Designing a minibinder against the sarcosine oxidase gamma subunit

Target, the sarcosine oxidase gamma subunit from Rhodobacterales: MADIPLPPRSAAAGLLPETAGNVTLSEAAQARIWAILPFSGQVPKLSDAMLAAHGVRFPSPGTLAQAGDLRAVWSGLDQCFLFGVPDQSLAAHAALVDQSDSWAHMILEGGDARAVLARLVPVDLSDAALPQGRVIRSGLGHMQALILRAAPDRFEILVFRSMAGTAVHEITRAMRTVAARAAL

Starting binder, 67 residues: GGDDDEERIEEIRKAIDNIQALVKFYMRELRFAEGNPEEKEEIVARFVKNLSPLLPRLLELIEEALS

Backbone model:
């Protein structure tokens, strides 16, 4: 008899959540992530199609836009990630590539979340430099990450799926260091 | 007829556009991963996975247009 296939494990299965001090690292709820890759010269038409189908335009560099549960998140030159499922009308103007199992998607939140991330990320994370609704591609330790500031004390962090364990280790170590320093 | 040929040419062009966009995406992802061999290996594996259905599809469209 044939075995019934098991559902895929999430990228950080068995590793999260972790809490130290006033900061928690958790795995984001599983969601669809699609790369939206405009064809040459098509960003304006793609942006109009996105607005019509999803209520959001193609995001400006370093920004995200949200309508309902769907987010369009800038992810690099002439590309964005849609956190949601793209309408097929977008295919006239862009390649649509399922990225849902390419990323480990984590949430770092709490009063010291910025201080924790600052130990790993080489860019300015102040409210002025990275206000809510902004997104960066940056190093995180020795890994590459997409980092979204979802709220003043809430960051979303995406790393390549294969790096999930390393990312959890490095972030939780930083969390413990920050918590230990606060207790002194 | 002519309308069928125009539809076939447009399908071929779209298939090429998709391949081009995919290549540009993964080349940028490789640049983000410069200096990290583990990330590079993952990116290459995913590029091959996503590319592998596109090349046969393009060849099918070309063969249909020539028949």
């Amino acid at each position: 008899m044939a075995d019934i296939p098991l559902p895929p494990r999430s990228a950080a299965a068995g590793l999260l959540p972790e809490t130290a001090g006033n900061v928690t690292l958790s795995e984001a709820a599983q969601a669809r992530i699609w790369a939206i890759l405009p064809f040459s010269g098509q960003v304006p038409k793609l942006s109009d199609a996105m607005l019509a189908a999803h209520g959001v335009r193609f995001p400006s560099p370093g920004t995200l836009a949200q309508a309902g549960d769907l987010r369009a998140v800038w992810s690099g030159l002439d590309q964005c990630f849609l956190f949601g499922v793209p309408d097929q009308s977008l295919a006239a103007h862009a390649a649509l590539v399922d990225q849902s199992d390419s990323w480990a998607h984590m949430i770092l939140e709490g009063g010291d979340a910025r201080a924790v991330l600052a130990r790993l990320v080489p860019v300015d994370l102040s409210d002025a430099a990275l206000p809510q609704g902004r997104v960066i591609r940056s190093g995180l330790g020795h890994m590459q990450a997409l980092i979204l500031r979802a709220a003043p004390d809430r960051f979303e962090i995406l790393v390549f799926r294969s790096m999930a364990g390393t990312a959890v280790h490095e972030i939780t170590r930083a969390m413990r260091t920050v918590a230990a320093r606060a207790a002194l | 007829g002519g309308d069928d040929d125009e539809e076939r040419i447009e399908e071929i062009r779209k298939a090429i556009d998709n391949i081009q966009a995919l290549v540009k995406f993964y080349m940028r992802e490789l640049r983000f991963a410069e200096g990290n061999p583990e990330e590079k290996e993952e990116i290459v594996a995913r590029f091959v996975k996503n590319l592998s259905p596109l090349l046969p599809r393009l060849l099918e469209l070309i063969e249909e247009a020539l028949s």

The binder lays two helices across a site built largely from strands and loops. Its first helix runs from the target's Phe39, over Leu37 and Phe81, toward Gln79 and Arg137. Its second faces the target's Ser102, Gln144, Phe160 and Met163. All structures here are computer models, and all outcomes are predictions drawn from them, not measurements. Each round alters the template, meaning the best design so far.

The first round makes E39Q. The binder's Glu39, in the second helix, lies against the target's Met143, Gln144, Phe160 and Met163 and hydrogen-bonds to the Gln144 backbone. The substitution is predicted to diminish binding and is dropped. Glutamine keeps only the Phe160 contact. Despite their similar shapes, the carboxylate is probably a better acceptor than the amide for the backbone bond that holds this side chain in place.

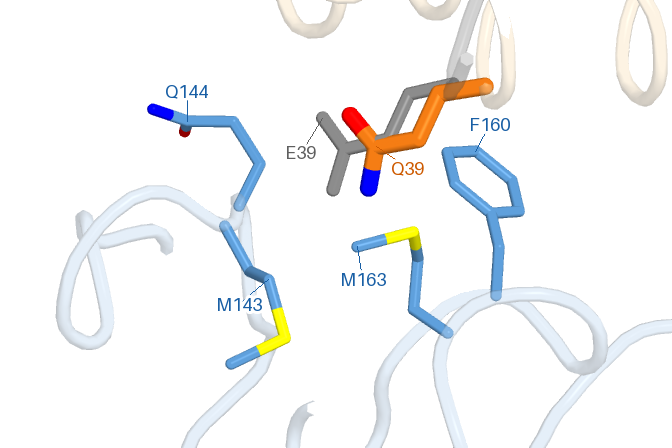
E39Q beside the target's Met143, Gln144, Phe160 and Met163, with the old side chain gray, the new one orange and target residues blue. Only one of the repeated predictions is pictured each time, with dashes for its possible hydrogen bonds; some don't hold up in repeat predictions, and the text doesn't count them.

Next comes N18Y, in the first helix, where asparagine rests on the target's Phe39 and Ala95. Predicted affinity holds steady, and the template stays. Tyrosine keeps Ala95 and exchanges the Phe39 contact for a hydrogen bond to the target's Leu96 backbone, apparently an even trade.

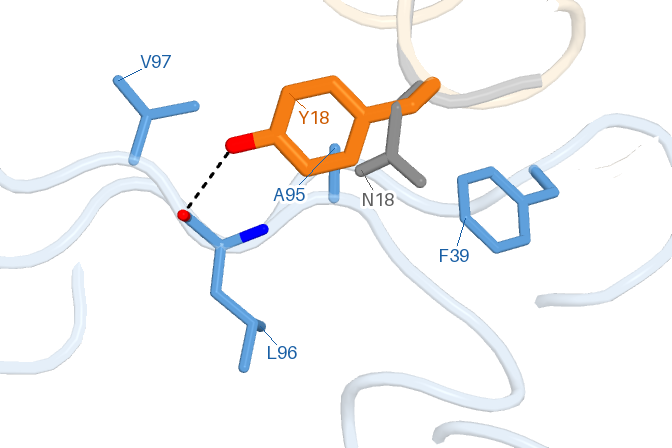
N18Y with the target's Phe39, Ala95, Leu96 and Val97.

Round three tries R28Q. The binder's Arg28, in the first helix, leans on the target's Leu77 and hydrogen-bonds to its backbone. This substitution is predicted to boost binding, and it joins the template. Glutamine preserves those interactions, adds packing on the target's Gly76 and hydrogen-bonds to its Gln79. The shorter amide, both donor and acceptor, seems to fit this loop more closely. Elsewhere, the binder's Lys24 settles against the target's Asp78, and its Arg46 forms a salt bridge with the target's Asp101.

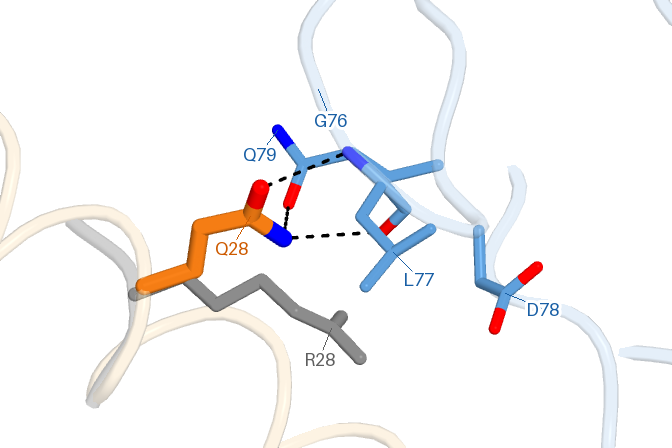
R28Q with the target's Gly76, Leu77, Asp78 and Gln79.

N36H alters the loop between the binder's helices, where asparagine hydrogen-bonds to the backbone of the target's His142. It is predicted to be harmless but no improvement, so it is not kept. Histidine retains the bond and packs on the target's His142 and Met143. Lost polar contacts along the second helix, including salt bridges to the target's Asp101, may cancel that gain.

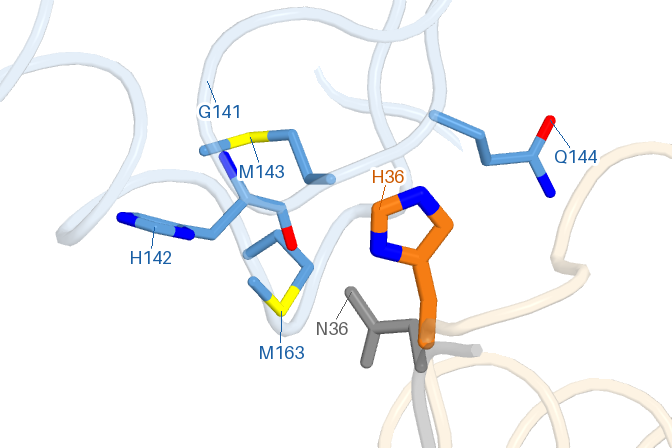
N36H with the target's His142, Met143 and Gln144.

Round five combines N18V+F25K in the first helix. The binder's Asn18 touches the target's Phe39 and Ala95, while its Phe25 sits among the target's Ala35, Leu37, Gln79, Phe81 and Gln99. The pair is predicted to destabilize the complex and is set aside. Valine keeps the contacts at position 18. Lysine hydrogen-bonds to both glutamines but packs only on Leu37, and the binder's Gln28 and Glu29 lose their bonds to the target's Gln79. Putting a charge where a ring covered a largely hydrophobic patch is the likelier cause, though neither substitution is tested alone.

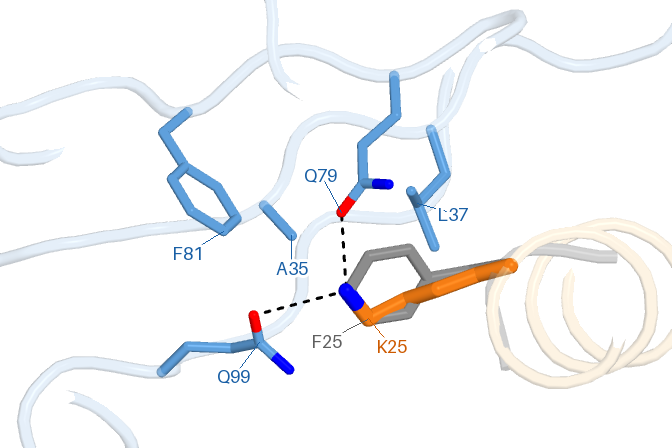
F25K with the target's Ala35, Leu37, Gln79, Phe81 and Gln99.

L54I changes a second-helix leucine that has no lasting contact with the target. Predicted affinity is about the same, and leucine stays. Isoleucine does not reach the target either, and a few contacts lapse elsewhere without evident cost.

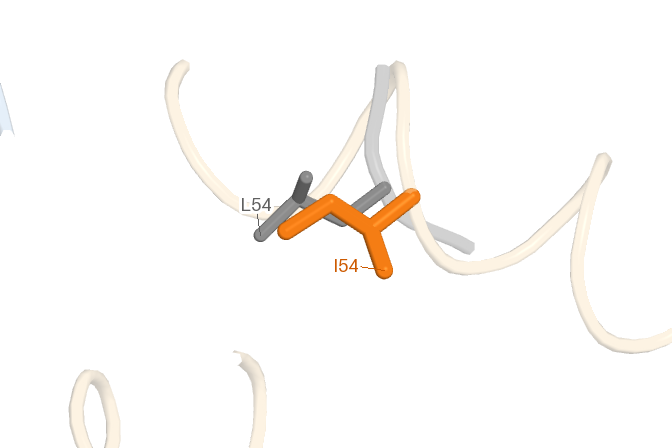
L54I, with no target residue near enough to be drawn.

The seventh round makes K24E+E42H. The binder's Lys24 forms a salt bridge with the target's Asp78. Its Glu42, in the second helix, packs on the target's Phe160 and Ser162, hydrogen-bonding to the serine's side chain and backbone. The variant is predicted to bind about as tightly as the template and is not adopted. Glu24 makes no stable contact, while His42 keeps Phe160 and turns to bond with the target's Ser102 backbone. Either the old polar links matter little or the new one compensates.

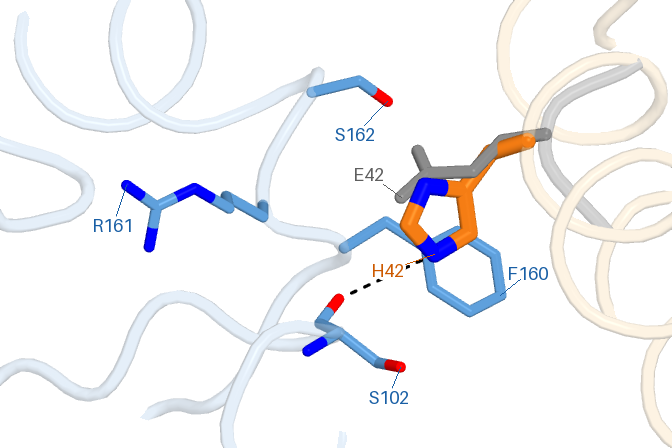
E42H with the target's Ser102, Phe160, Arg161 and Ser162.

F32L comes late in the first helix, where phenylalanine covers the target's Gly76, Arg137 and Gln144. Binding is predicted to be essentially unchanged, and the template stands. Leucine only grazes Arg137 and Gln144, while the binder's Glu29 gains a backbone hydrogen bond to Gln144. The full ring therefore seems dispensable, at least when another hydrophobic side chain replaces it.

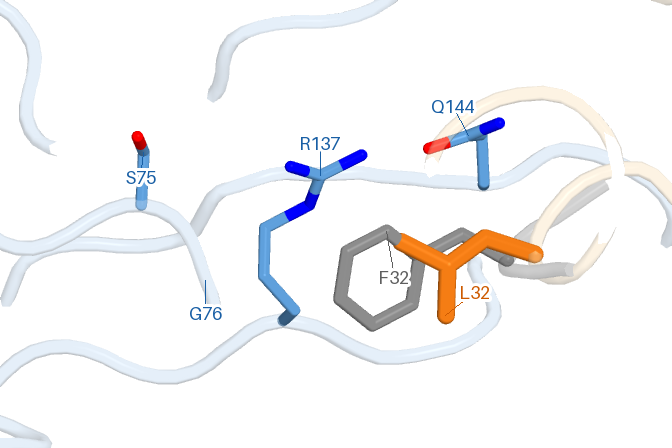
F32L with the target's Gly76, Arg137 and Gln144.

Round nine pairs K14N+S52G. The binder's Lys14, in the first helix, hydrogen-bonds to the backbone of the target's Ala91, and its Ser52, in the second, has no regular partner on the target. Predicted affinity neither rises nor falls appreciably, so neither is kept. Asparagine merely brushes the target's Phe39 and Ala91, and glycine stays clear of it. The lysine's bond, at the rim of the site, probably contributes little.

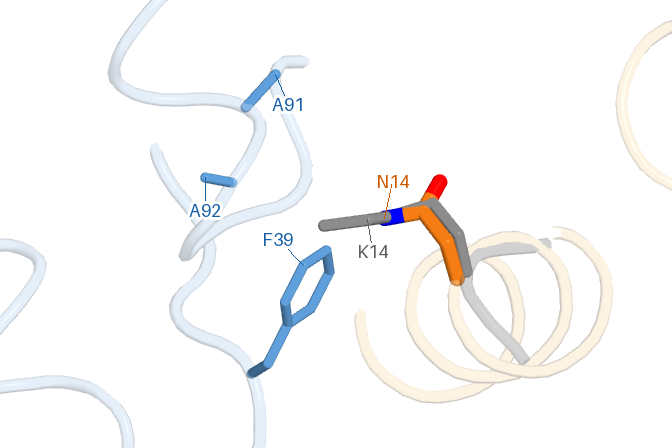
K14N, from K14N+S52G, with the target's Phe39, Ala91 and Ala92.

Round ten pairs K14N+P56E. The binder's Lys14 again starts out bonded to the target's Ala91 backbone, and its Pro56 lies in the second helix, off the interface. This design is predicted to bind more tightly, and both substitutions enter the template. The contacts do not explain why: Asn14 hardly meets the target, and Glu56 has no steady contact with it. Proline lacks the backbone NH that helices use for hydrogen bonding, so replacing it may steady the binder. The previous round points toward P56E, but it is never tested alone.

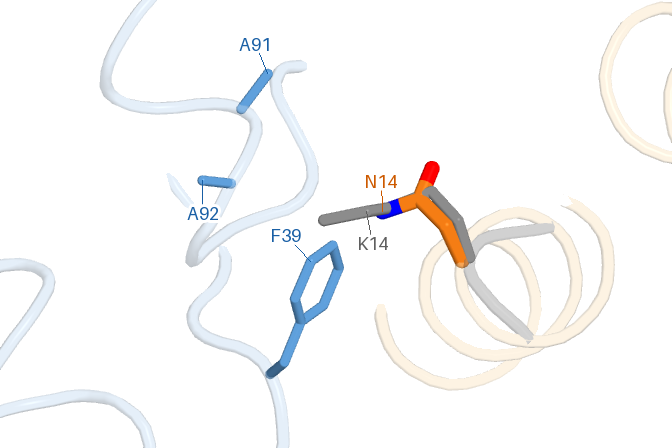
K14N, from K14N+P56E, with the target's Phe39, Ala91 and Ala92.

N18S+R46N follows. The binder's Asn18 lies on the target's Phe39 and Ala95. Its Arg46, in the second helix, packs on the target's Asp101 and Ser102, with a salt bridge and a hydrogen bond to Asp101, but also sits near the target's positive Arg161. The pair is predicted to be neutral and is left behind. Both smaller side chains are only in glancing contact with the target. Relief from repulsion by Arg161 may offset the lost bridge.

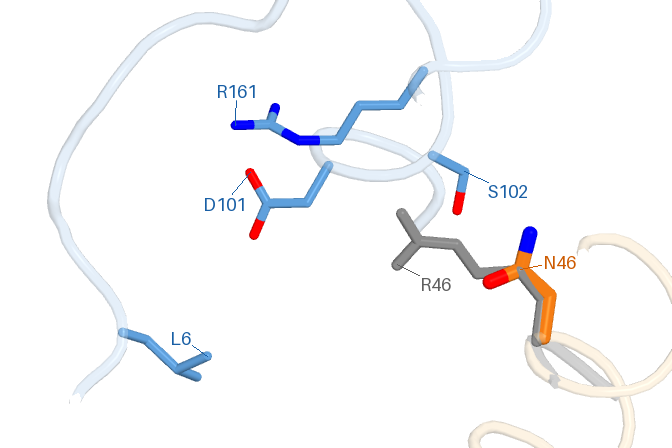
R46N with the target's Asp101, Ser102 and Arg161.

Round twelve makes L22M+F32Q in the first helix. The binder's Leu22 touches the target's Val97, and its Phe32 packs on the target's Arg137 and Gln144, with a backbone hydrogen bond to the latter. Predicted affinity falls, and the pair is discarded. Methionine still meets Val97, but glutamine gives up the packing for a hydrogen bond to Arg137. The binder's Gln28 and Glu29 also let go of the target's Gln79. Since leucine is tolerated at position 32, polarity there may be the problem, although L22M could share the blame.

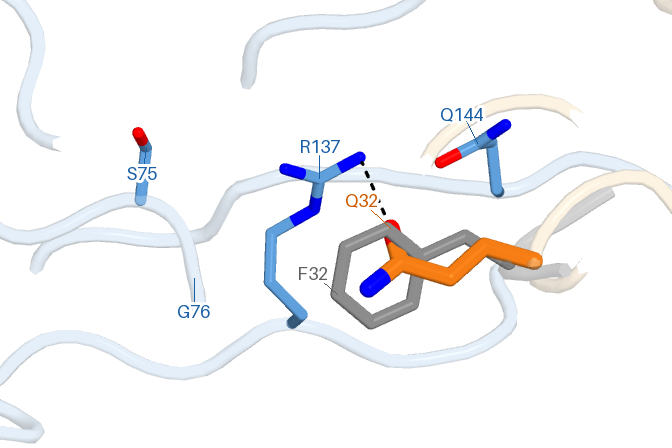
F32Q with the target's Gly76, Arg137 and Gln144.

N18Q+E38R changes the binder's Asn18, on the target's Phe39 and Ala95, and its Glu38, which touches the target's Met163 from the start of the second helix. The complex is predicted to be about as stable as before, and the template is retained. Both replacements keep those contacts, and arginine adds a hydrogen bond to the target's Ser162 backbone. The charge at position 38 appears to matter little.

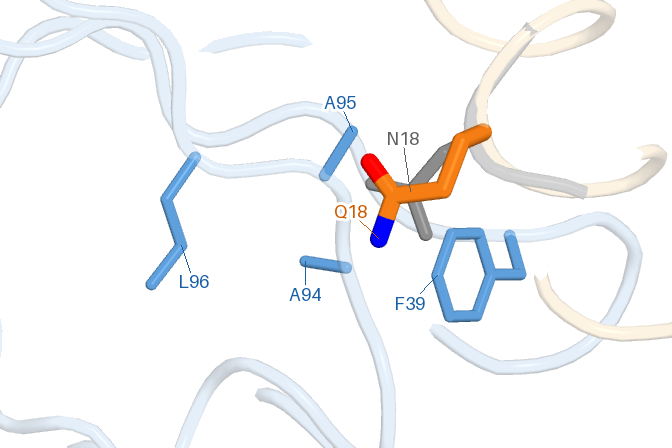
N18Q with the target's Phe39, Ala95 and Leu96.

Round fourteen tries E29I. The binder's Glu29, in the first helix, hydrogen-bonds to the target's Gln79 and forms a salt bridge with its Arg137. The substitution is predicted to be harmful and goes no further. Isoleucine packs on the target's Phe160 but can make neither polar interaction, and the binder's Gln28 also loses its bond to Gln79. The carboxylate probably ties together a polar network that hydrophobic packing cannot replace.

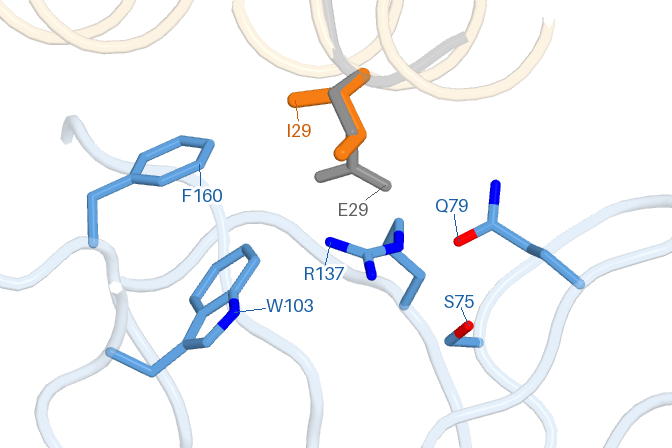
E29I with the target's Gln79, Arg137 and Phe160.

R46L returns to the binder arginine that pairs with the target's Asp101 and lies near its Ser102 and Arg161. The predicted effect on binding is negligible, so arginine remains. Leucine packs on the target's Phe160 instead. That contact and the end of the like-charge repulsion plausibly balance the lost bonds.

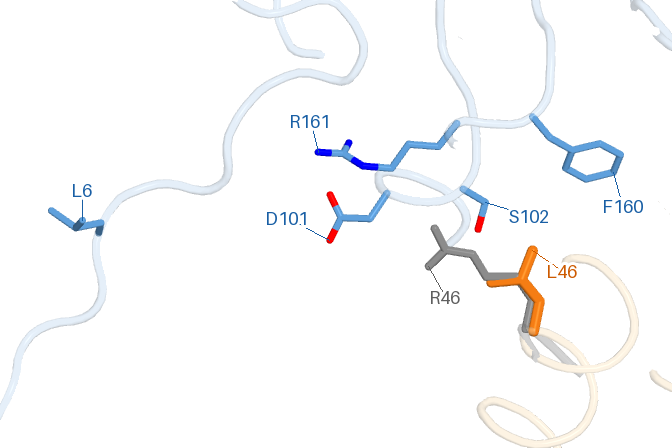
R46L with the target's Asp101, Ser102, Phe160 and Arg161.

K24N+R46L changes the binder's Lys24 and Arg46, which form salt bridges with the target's Asp78 and Asp101 respectively. Predicted affinity stays level, and the template is unchanged. Asn24 has no lasting contact, and Leu46 again finds the target's Phe160. Comparison with R46L alone suggests that the Asp78 bridge adds little, as is common for exposed ion pairs.

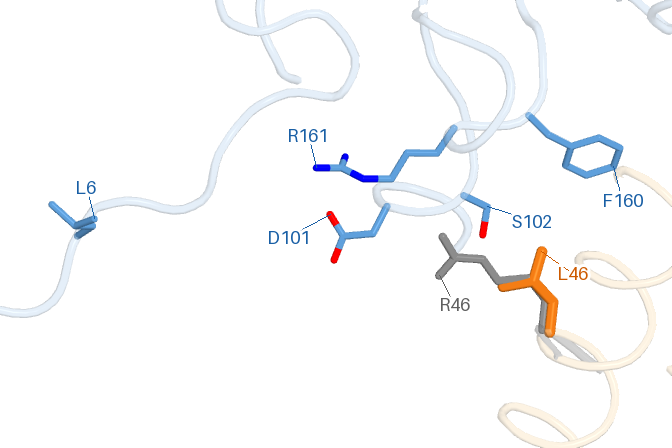
R46L, from K24N+R46L, with the target's Asp101, Ser102, Phe160 and Arg161.

Round seventeen makes E42Q+I43F in the second helix. The binder's Glu42 hydrogen-bonds to the target's Ser162, and its Ile43 rests against the target's Phe160. The variant is predicted to bind more weakly and is not carried forward. Glutamine keeps the Ser162 bonds and adds contacts with the target's Ser102 and Phe160, whereas Phe43 has no consistent contact. A ring too bulky for the isoleucine's place is the more plausible cause, though the pairing leaves this unproven.

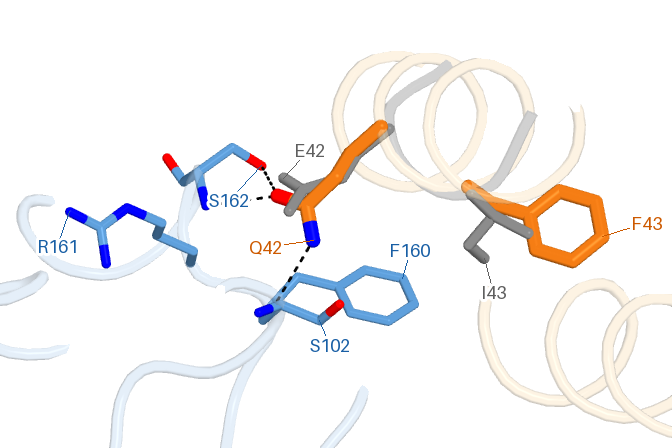
E42Q+I43F with the target's Ser102, Phe160, Arg161 and Ser162.

R46E reverses the charge of the binder's Arg46, which lies against the target's Asp101 and Ser102 and near its Arg161. It is predicted to make no real difference and is not kept. Glutamate loses the Asp101 interactions and hydrogen-bonds to Ser102. With an acid and a base both nearby on the target, neither charge seems to have an advantage.

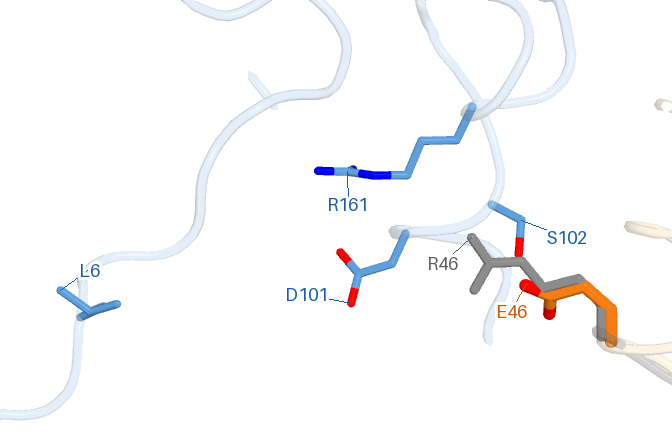
R46E with the target's Asp101, Ser102 and Arg161.

The best design overall carries K14N+R28Q+P56E. It is predicted to bind more tightly than the starting binder, and its interface is modeled with confidence.

Final binder: GGDDDEERIEEIRNAIDNIQALVKFYMQELRFAEGNPEEKEEIVARFVKNLSPLLERLLELIEEALS

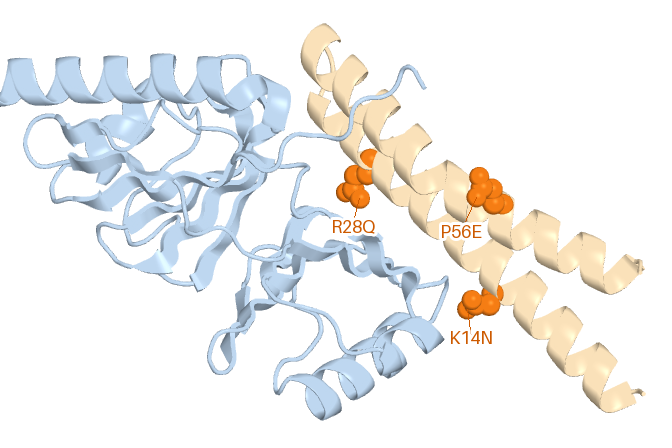
The whole final complex, with the target pale blue, the binder pale orange and the side chains that differ from the start as orange spheres.

The predictions favor a binder that combines hydrophobic packing with a few well-placed polar groups. The clearest preferences are glutamine at position 28, against the target's Gly76, Leu77 and Gln79; glutamate at 29, for the target's Gln79 and Arg137; and glutamate at 39, for the target's Gln144 backbone. Paired substitutions suggest, less firmly, keeping phenylalanine at 25 over the target's Leu37 and Phe81, a hydrophobic residue at 32, and isoleucine at 43 against the target's Phe160. Glutamate in place of proline at 56, alongside Asn14, is also favored, perhaps through the binder's own fold.

Binder positions 18, 24, 36, 38 and 46 accept different chemistry, and extra contacts there bring no clear predicted gain. The changes to avoid are removing the carboxylate at 29 or 39 and, probably, putting a charge at 25, a polar side chain at 32 or a bulky ring at 43.